Minibinder design against a FliH/HrpE-domain protein from Frigoriglobus tundricola

The target is a flagellar assembly protein FliH/type III secretion system HrpE domain-containing protein, and the binder is a 64-residue minibinder. The site poses a mixed chemical problem. Target helices offer a greasy surface built from small and branched side chains, among them Ala8, Ala12, Ala16, Leu20, Leu106 and Ile109. Around it lie charged residues of both signs: Arg23 and Lys34, but also Glu105, Asp108 and Asp112. A binder has to fill the greasy part closely and still answer the charges at its edges.

Every structure and every ranking described here is computed, not measured, so whether any of these designs really binds is unknown.

Target sequence: MQELQRAAVELATTIASRLLHERVVAGDFPMDAKVRDMIAQLGADVPVVVRLNPADLDLLKGRLGGAPLSPDRDDPRFVPDPALTRGGCQVEGRESMLMSDVTRELEDIRADLLRSIDNARP

Starting design: SAEIKIALLAGLKGLPGDGRVEVAKEIVRKAKREGDEELEEVLEAVPRLFPPDEADEIRRAANS

Folding the sequences together gives this model.
């Protein structure tokens, strides 16, 4: 039974990677929500710079329509960075930096799921 | 993020075998640990991806 669960994790991860890549390239990925989540992960630190792939930054600007990212706070400086993959985001605060992309997040979830399967009894 | 978890659920949708439902339950449990908004988004997607009996079982994982 655990073997079937592990196989499902591996195959679903492969399929999800393709689905997410297609959505990101098509502009059907919510980069505004992604950026807000990463700023929240900074906690008390102040966001200074947000780096996105140039195409993703254009998408974010379109979704915001000139509105600030957060109505309660000043926006960080947005910088286009062609070295970042589509769907990737780097948030730099005064004291810390967070980096995320679709591949890394998928791998983190894959690892967590495998650990949960190893600890669970059906 | 909710979007990545929903993509994983979509990847599980068509797989053969009993393992996919148990993995979907673990995805729901992970979303629950990450926050109410993420859980709500993930739970909303489940009935669109799984047959009603499986969707009901998967959604109940949020209560355990």
């Amino acid at each position: 039974m655990q073997e079937l669960q592990r196989a499902a994790v591996e195959l679903a991860t492969t399929i999800a990677s393709r689905l997410l890549h297609e959505r990101v390239v098509a502009g059907d990925f919510p980069m505004d929500a992604k950026v807000r989540d990463m700023i929240a992960q900074l906690g008390a630190d102040v966001p200074v710079v947000v780096r996105l792939n140039p195409a993703d930054l254009d998408l974010l600007k379109g979704r915001l329509g000139g509105a600030p990212l957060s109505p309660d706070r000043d926006d960080p400086r947005f910088v286009p960075d062609p070295a970042l993959t589509r769907g990737g985001c780097q948030v730099e605060g005064r004291e810390s930096m967070l980096m995320s992309d679709v591949t890394r997040e998928l791998e983190d979830i894959r690892a967590d799921l495998l650990r949960s399967i190893d600890n669970a009894r059906p | 993020s909710a979007e990545i978890k929903i993509a994983l659920l979509a990847g599980l949708k068509g797989l053969p075998g009993d393992g996919r439902v148990e993995v979907a339950k673990e995805i729901v449990r992970k979303a629950k640990r990450e926050g109410d908004e993420e859980l709500e988004e993930v739970l909303e997607a489940v009935p669109r991806l799984f047959p009603p009996d499986e969707a009901d079982e998967i959604r109940r994982a949020a209560n355990s």

In the starting design, binder helix 1 lays Ile4, Ala7, Leu8 and Leu12 on the target's greasy surface, while Glu3 sits against target Pro30. Binder helix 2 adds Val23 against target Gln5 and Val9, Ile27 against target Leu113, and Lys30, which pairs with target Asp112. Each round below is compared with the best design so far.

1. The first replacement is Ala10→Glu, in binder helix 1. Ala10 makes only slight contact with target Leu19. The new design ranks higher and becomes the best design so far. Glu10 forms a salt bridge with target Arg23, so the likely reason is a favorable charge pairing where there was none.

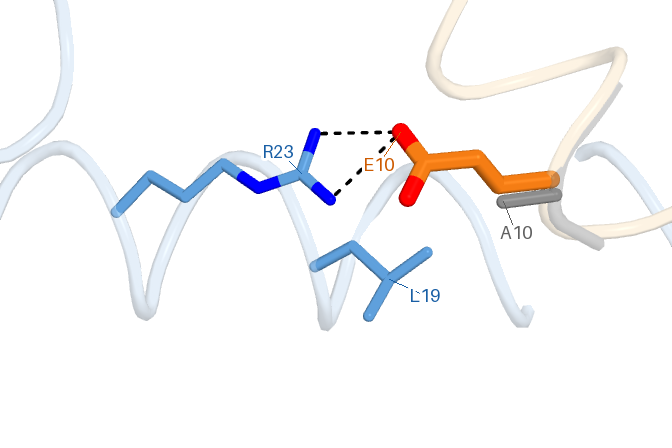
Ala10→Glu in close-up, with the old side chain in gray, the new one in orange and target residues Leu19 and Arg23 in blue. Only one of the repeated predictions is pictured each time, with dashes for its possible hydrogen bonds; only those that persist from model to model count as bonds in the text.

2. Two replacements come together: Lys30→Arg in helix 2 and Glu44→Ala in helix 3. Lys30 packs against target Ile109 and Asp112 and forms a salt bridge with Asp112; Glu44 has no steady contact with the target. Predicted binding is essentially unchanged, and the pair is not carried forward. Arg30 keeps the salt bridge and the packing on Ile109, and Ala44 is as idle as Glu44 was. One positive side chain probably does the work of the other here.

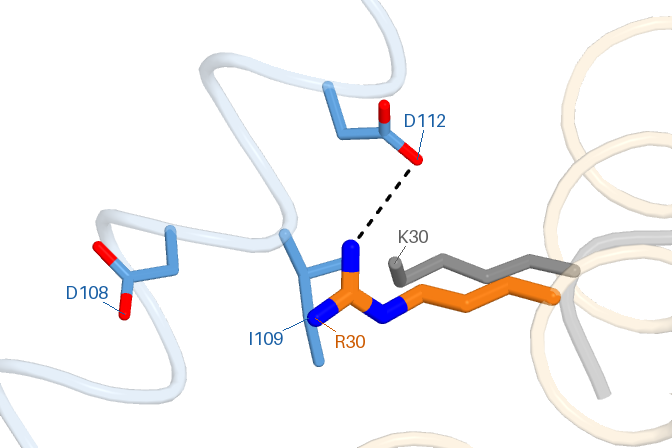
Lys30→Arg in close-up, with target residues Asp108, Ile109 and Asp112.

3. Lys30→Arg returns, now joined by Glu26→Gly, also in helix 2. Glu26 lightly touches target Leu113 and Ser116, and Lys30 has the contacts just described. This version ranks higher, and both replacements are kept. Arg30 again pairs with target Asp112 and packs on Ile109, Gly26 retains a faint touch on Leu113, and binder Ile4 loses its packing on Ile109. These contacts do not explain the gain. Round 2 hints that Gly26 matters more than Arg30, but neither was tried alone.

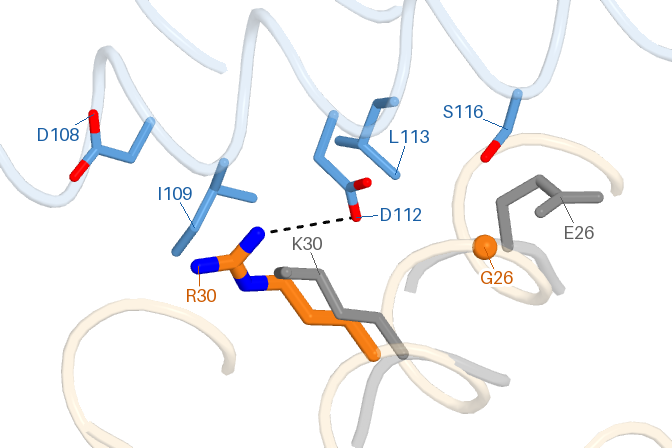
Lys30→Arg and Glu26→Gly in close-up, with target residues Asp108, Ile109, Asp112, Leu113 and Ser116.

4. Arg33→Asn tests the end of helix 2, where Arg33 forms a second salt bridge with target Asp112. Predicted binding is unchanged, so the best design so far stands. Asn33 has no steady contact with the target. Arg30 also pairs with Asp112, which may make the second positive charge dispensable.

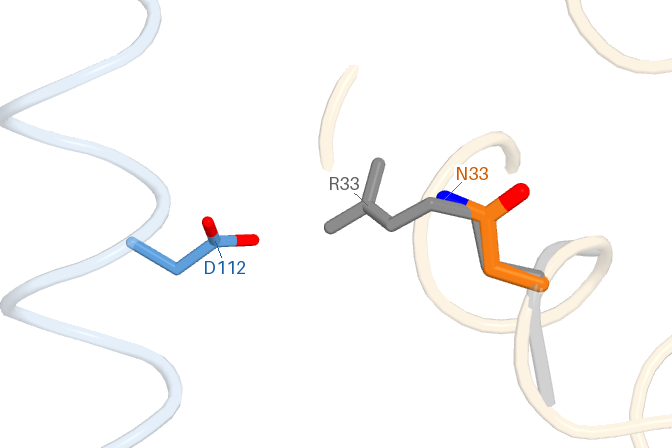
Arg33→Asn in close-up, with target residue Asp112.

5. Glu10→Ala undoes the first round's replacement in the current background, removing the side chain that pairs with target Arg23. The variant ranks lower and is dropped. Ala10 only brushes target Leu19. Losing the charge pairing is the simplest explanation.

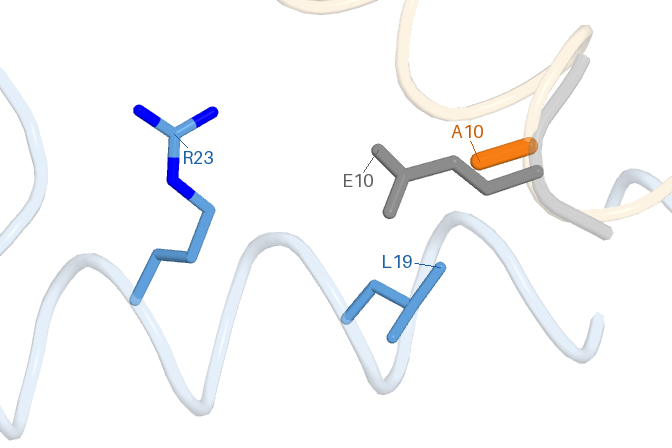
Glu10→Ala in close-up, with target residues Leu19 and Arg23.

6. Asp36→Pro falls at the start of helix 3, where Asp36 has no steady contact with the target. The ranking stays about level, and the replacement is not adopted. Pro36 does not reach the target either, so a neutral result fits a position away from the interface.

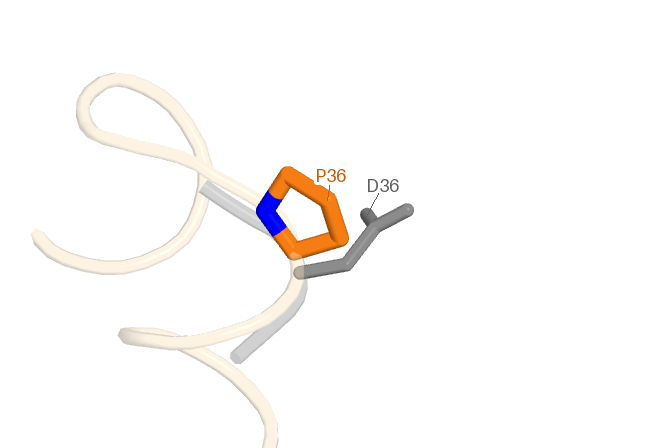
Asp36→Pro in close-up; no target residue is close enough to be drawn.

7. Gly11→Tyr puts a large aromatic ring in helix 1, where Gly11 lies lightly against target Ala12 and Ile15. The design ranks far lower and is set aside. The model finds no trustworthy placement for the complex, so there are no new contacts to interpret. A plausible cause is bulk, since glycine has no side chain and tyrosine has a big one.

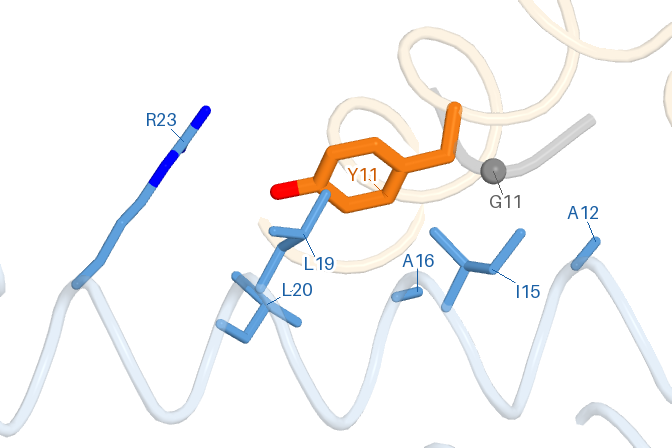
Gly11→Tyr in close-up, with target residues Ala12, Ile15, Ala16, Leu19, Leu20 and Arg23.

8. Two neighbors in helix 1 change at once: Ala7→Asn and Leu8→Trp. Ala7 packs on target Ala16 and Leu20; Leu8 is buried among target Ala12, Thr13, Ala16, Leu106 and Ile109. Predicted binding is greatly reduced, and the earlier design is retained. The binder now sits differently. The Asn7 side chain hydrogen-bonds to the backbone of target Asp28 and packs on Phe29 and Pro30, while Trp8 rests on Leu20, Glu105 and Ile109. The new contacts probably do not make up for Leu8's lost packing, though the two replacements cannot be separated.

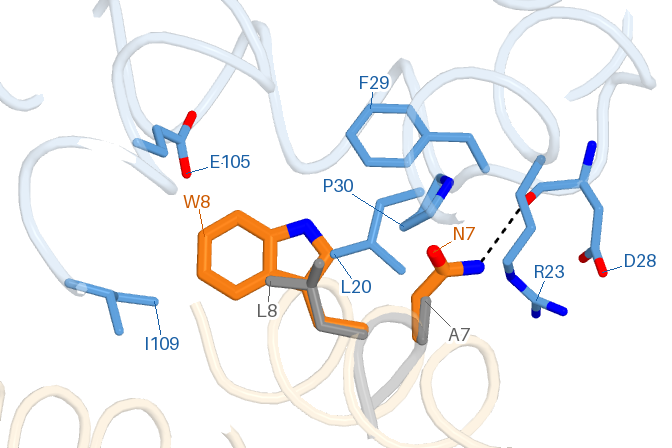
Leu8→Trp and Ala7→Asn in close-up, the old binder laid onto the new pose, with target residues Leu20, Arg23, Asp28, Phe29, Pro30, Glu105 and Ile109.

9. Leu8→Lys is paired with Gly26→Leu. Leu8 fills the same greasy pocket as before, and Gly26 grazes target Leu113. The pair ranks far lower and goes no further. Again the model cannot settle on a dependable arrangement. A charged lysine in a mostly greasy pocket is a likely cause, but Leu26 may share the blame.

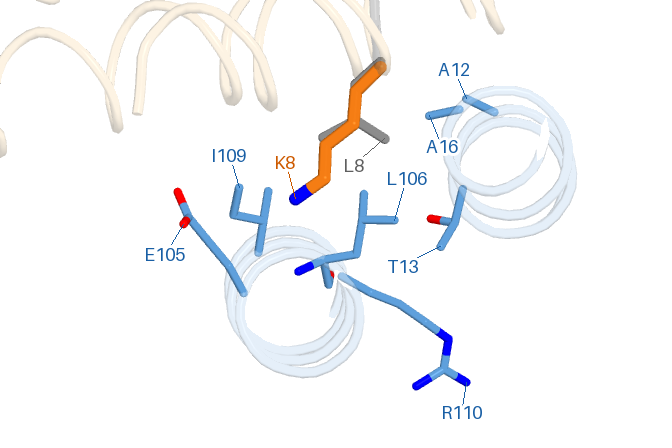
Leu8→Lys in close-up, the variant laid onto the earlier design's pose, with target residues Ala12, Thr13, Ala16, Glu105, Leu106, Ile109 and Arg110.

10. Glu10→Arg reverses the charge of the residue that pairs with target Arg23. The result ranks lower, leaving the best design so far in place. Arg10 packs on target Leu19 but has no salt bridge. Two positive side chains near each other would be expected to repel.

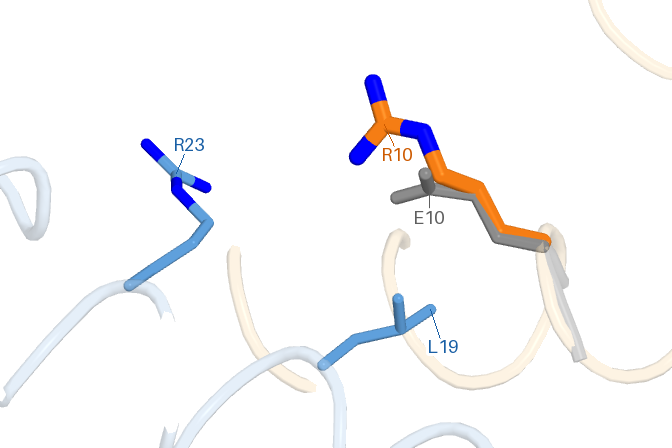
Glu10→Arg in close-up, with target residues Leu19 and Arg23.

11. Gly11→Leu returns to the glycine that touches target Ala12 and Ile15, this time with a medium-sized greasy side chain. Predicted binding drops sharply, and glycine stays. Leu11 does gain packing, on target Ala12, Ile15, Ala16 and Leu19. Yet Glu3 loses Pro30, Ala7 loses Ala16, and Glu10 loses its salt bridge with Arg23. The added bulk probably pushes the helix out of its close fit.

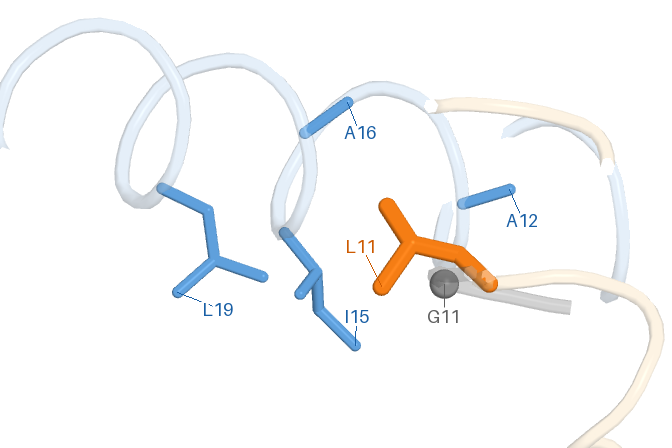
Gly11→Leu in close-up, with target residues Ala12, Ile15, Ala16 and Leu19.

12. Ala7→Phe enlarges the small residue that packs on target Ala16 and Leu20. The variant ranks far lower and is rejected. Phe7 covers more of the target, reaching Ala16, Leu19, Leu20 and Arg23, but Glu3 loses Phe29 and Ile4 loses Leu20. The ring is probably too large for this spot.

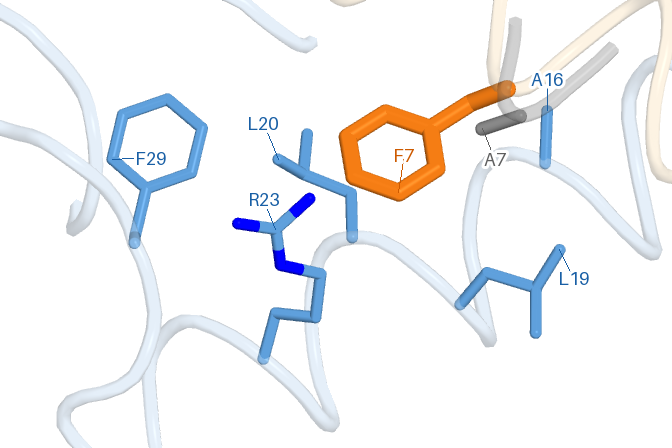
Ala7→Phe in close-up, with target residues Ala16, Leu19, Leu20, Arg23 and Phe29.

13. Ala7→Met tries a slimmer, more flexible side chain at the same contact with target Ala16 and Leu20. Predicted binding is again far weaker, and alanine remains. Met7 packs on Ala16, Leu20 and Arg23, while Glu3 loses Phe29. Size looks like the problem here too.

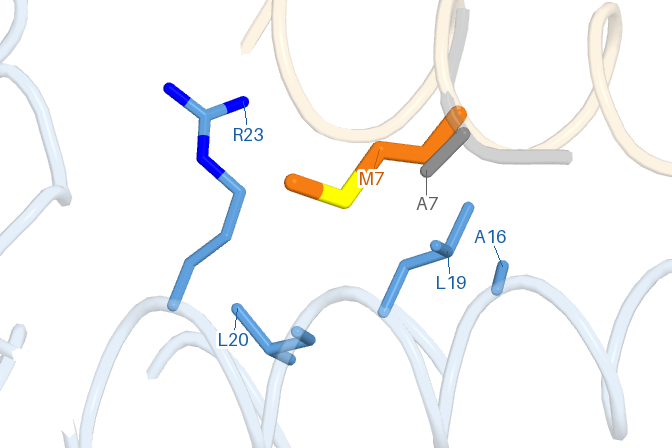
Ala7→Met in close-up, with target residues Ala16, Leu19, Leu20 and Arg23.

14. Glu10→Ser and Arg30→His alter both salt bridges together, Glu10 with target Arg23 and Arg30 with target Asp112. The double variant ranks far lower and is discarded. Ser10 only skims Leu19. His30 packs on Ile109 and Asp112 without a salt bridge, and binder Lys5 picks up Ile109. Loss of charge pairing is the likely theme, with the shares unresolved.

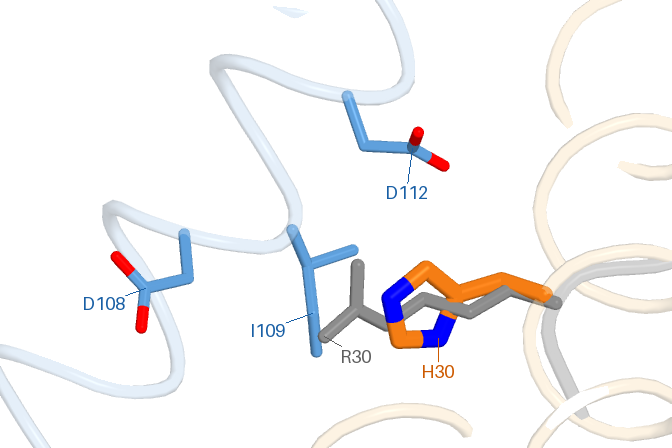
Arg30→His in close-up, with target residues Asp108, Ile109 and Asp112.

15. Glu22→Gln removes a charge but keeps the shape, in helix 2, where Glu22 packs on target Gln5. Predicted binding is unchanged, and the replacement is not carried forward. Gln22 packs on Gln5 just as before, so the negative charge seems to add little here.

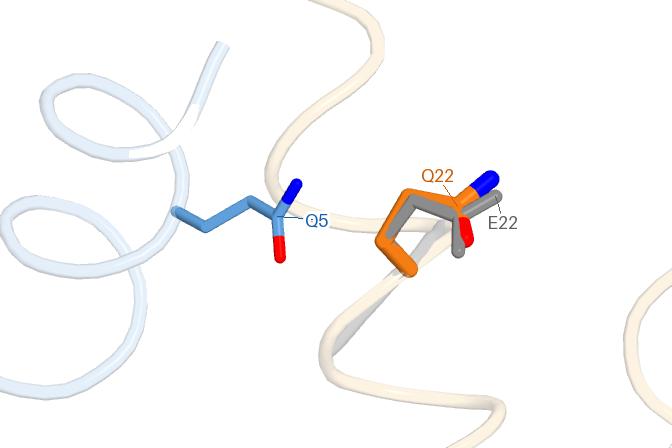
Glu22→Gln in close-up, with target residue Gln5.

16. Glu3→Ile and Arg30→Ala are made together. Glu3 packs on target Phe29 and Pro30; Arg30 packs on Ile109 and pairs with Asp112. The design ranks far lower and is abandoned. Ile3 keeps both of its contacts, and Ile4 regains Ile109, but Ala30 merely touches Asp112. The lost salt bridge is the more visible change, although Ile3 cannot be cleared.

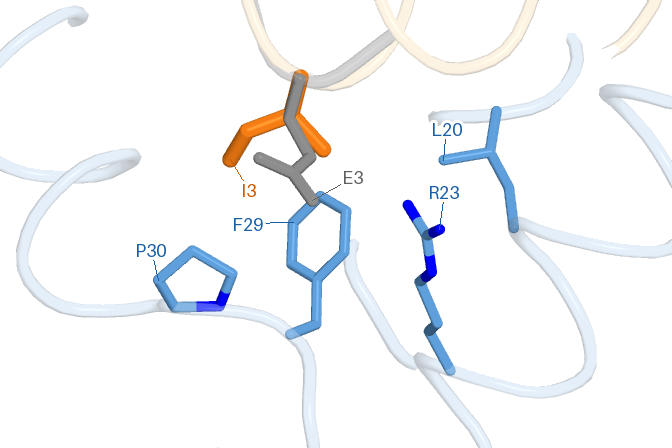
Glu3→Ile in close-up, with target residues Leu20, Arg23, Phe29 and Pro30.

17. Glu10→Ala is combined with Arg30→Phe, again removing the partners of target Arg23 and Asp112. Predicted binding is much reduced, and neither replacement is kept. Ala10 just grazes Leu19, Phe30 packs on Ile109 and Asp112, and Lys5 gains Ile109. Glu10→Ala alone cost less in round 5, so Phe30 probably adds to the loss: an aromatic ring offers no charge to Asp112.

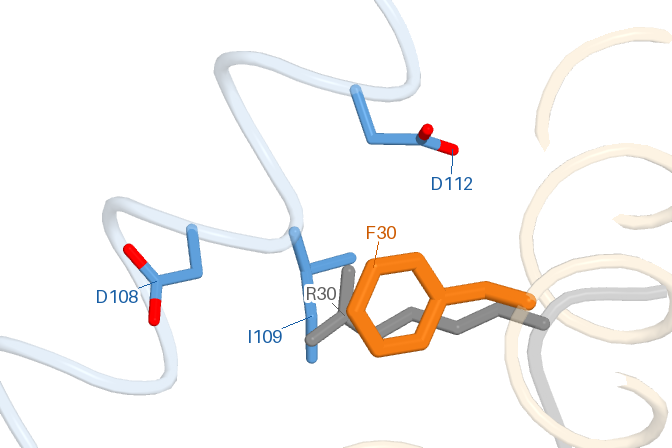
Arg30→Phe in close-up, with target residues Asp108, Ile109 and Asp112.

18. Leu8→Ser comes with Arg20→His. Leu8 is the buried residue of helix 1, and Arg20, in helix 2, lightly touches target Ala8. The pair ranks far lower, so the best design so far is untouched. Ser8 has only faint contact with target Ala12, Ala16 and Leu106, His20 touches Ala8 as lightly as arginine did, and Glu3 loses Phe29 while Leu15 loses Ala8. Serine is probably too small and polar to fill leucine's place.

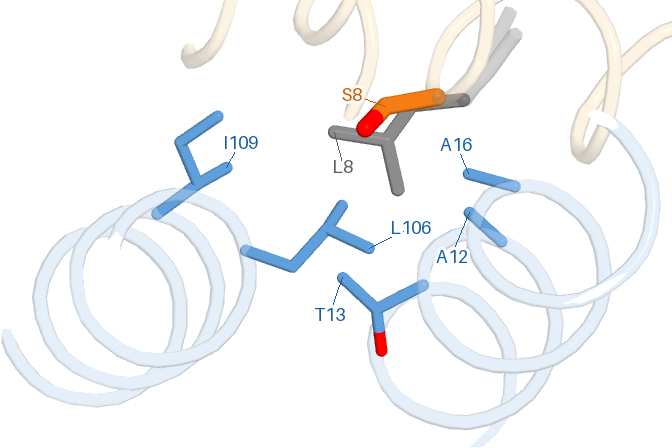
Leu8→Ser in close-up, with target residues Ala12, Thr13, Ala16, Leu106 and Ile109.

19. Glu10→Ser is now made alone, at the salt bridge with target Arg23. The variant ranks lower and is not adopted. Ser10 lightly touches Leu19; it is polar but carries no charge to pair with Arg23. The drop is smaller than in round 14, which suggests that His30 contributed to the loss there.

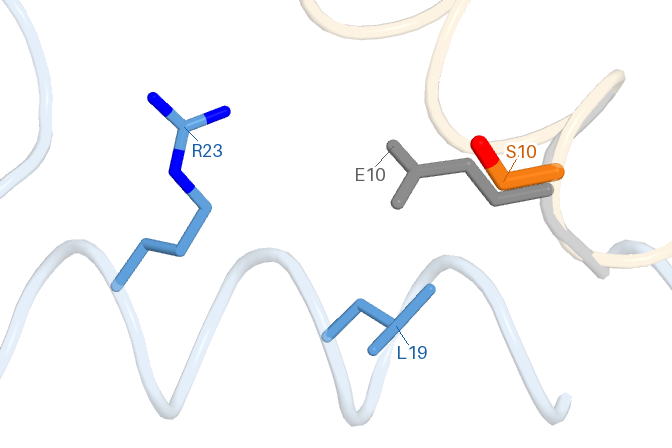
Glu10→Ser in close-up, with target residues Leu19 and Arg23.

The overall best is the design from round 3, which differs from the start by Ala10→Glu, Glu26→Gly and Lys30→Arg.

Final design: SAEIKIALLEGLKGLPGDGRVEVAKGIVRRAKREGDEELEEVLEAVPRLFPPDEADEIRRAANS

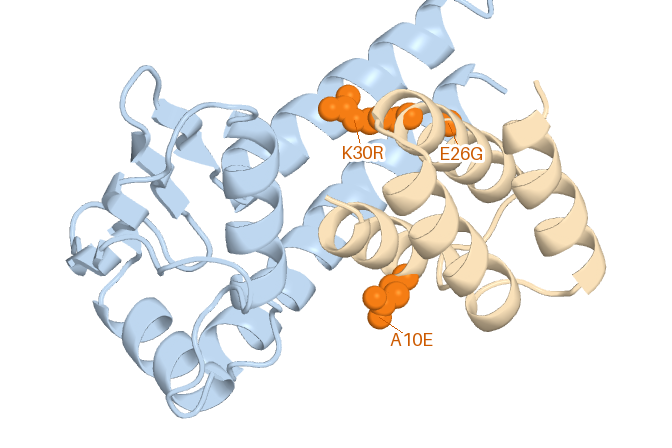
The whole final complex, with the target in pale blue, the binder in pale orange and the side chains that differ from the start as orange spheres.

What this target wants from a binder, as far as the predictions go, is a closely fitted helix 1 with charges placed at its edges. Position 10 favors a negative side chain facing target Arg23: alanine, serine and arginine each rank lower when tried alone. Position 7 favors alanine, and position 11 favors glycine. Larger side chains there rank far lower, even when they touch more of the target, so extra contact is no gain if it costs the fit of the rest.

Position 8 appears to need a greasy, leucine-sized side chain among target Ala12, Thr13, Ala16, Leu106 and Ile109. Tryptophan, lysine and serine all fare badly, though always alongside a second replacement. Position 30 appears to need a positive charge for target Asp112. Lysine and arginine look interchangeable, while histidine, phenylalanine and alanine appear only in poor pairs. Glycine at position 26 may help, for reasons the contacts do not show.

Positions 22, 33, 36 and 44 tolerate the replacements tried, so they offer room for other needs. Ile4, Leu12, Leu15, Val23 and Ile27 also line the modelled interface, but none was varied, and their importance remains an open question. The predictions favor keeping the small residues small, keeping the buried leucine greasy, and matching target Arg23 and Asp112 with opposite charges.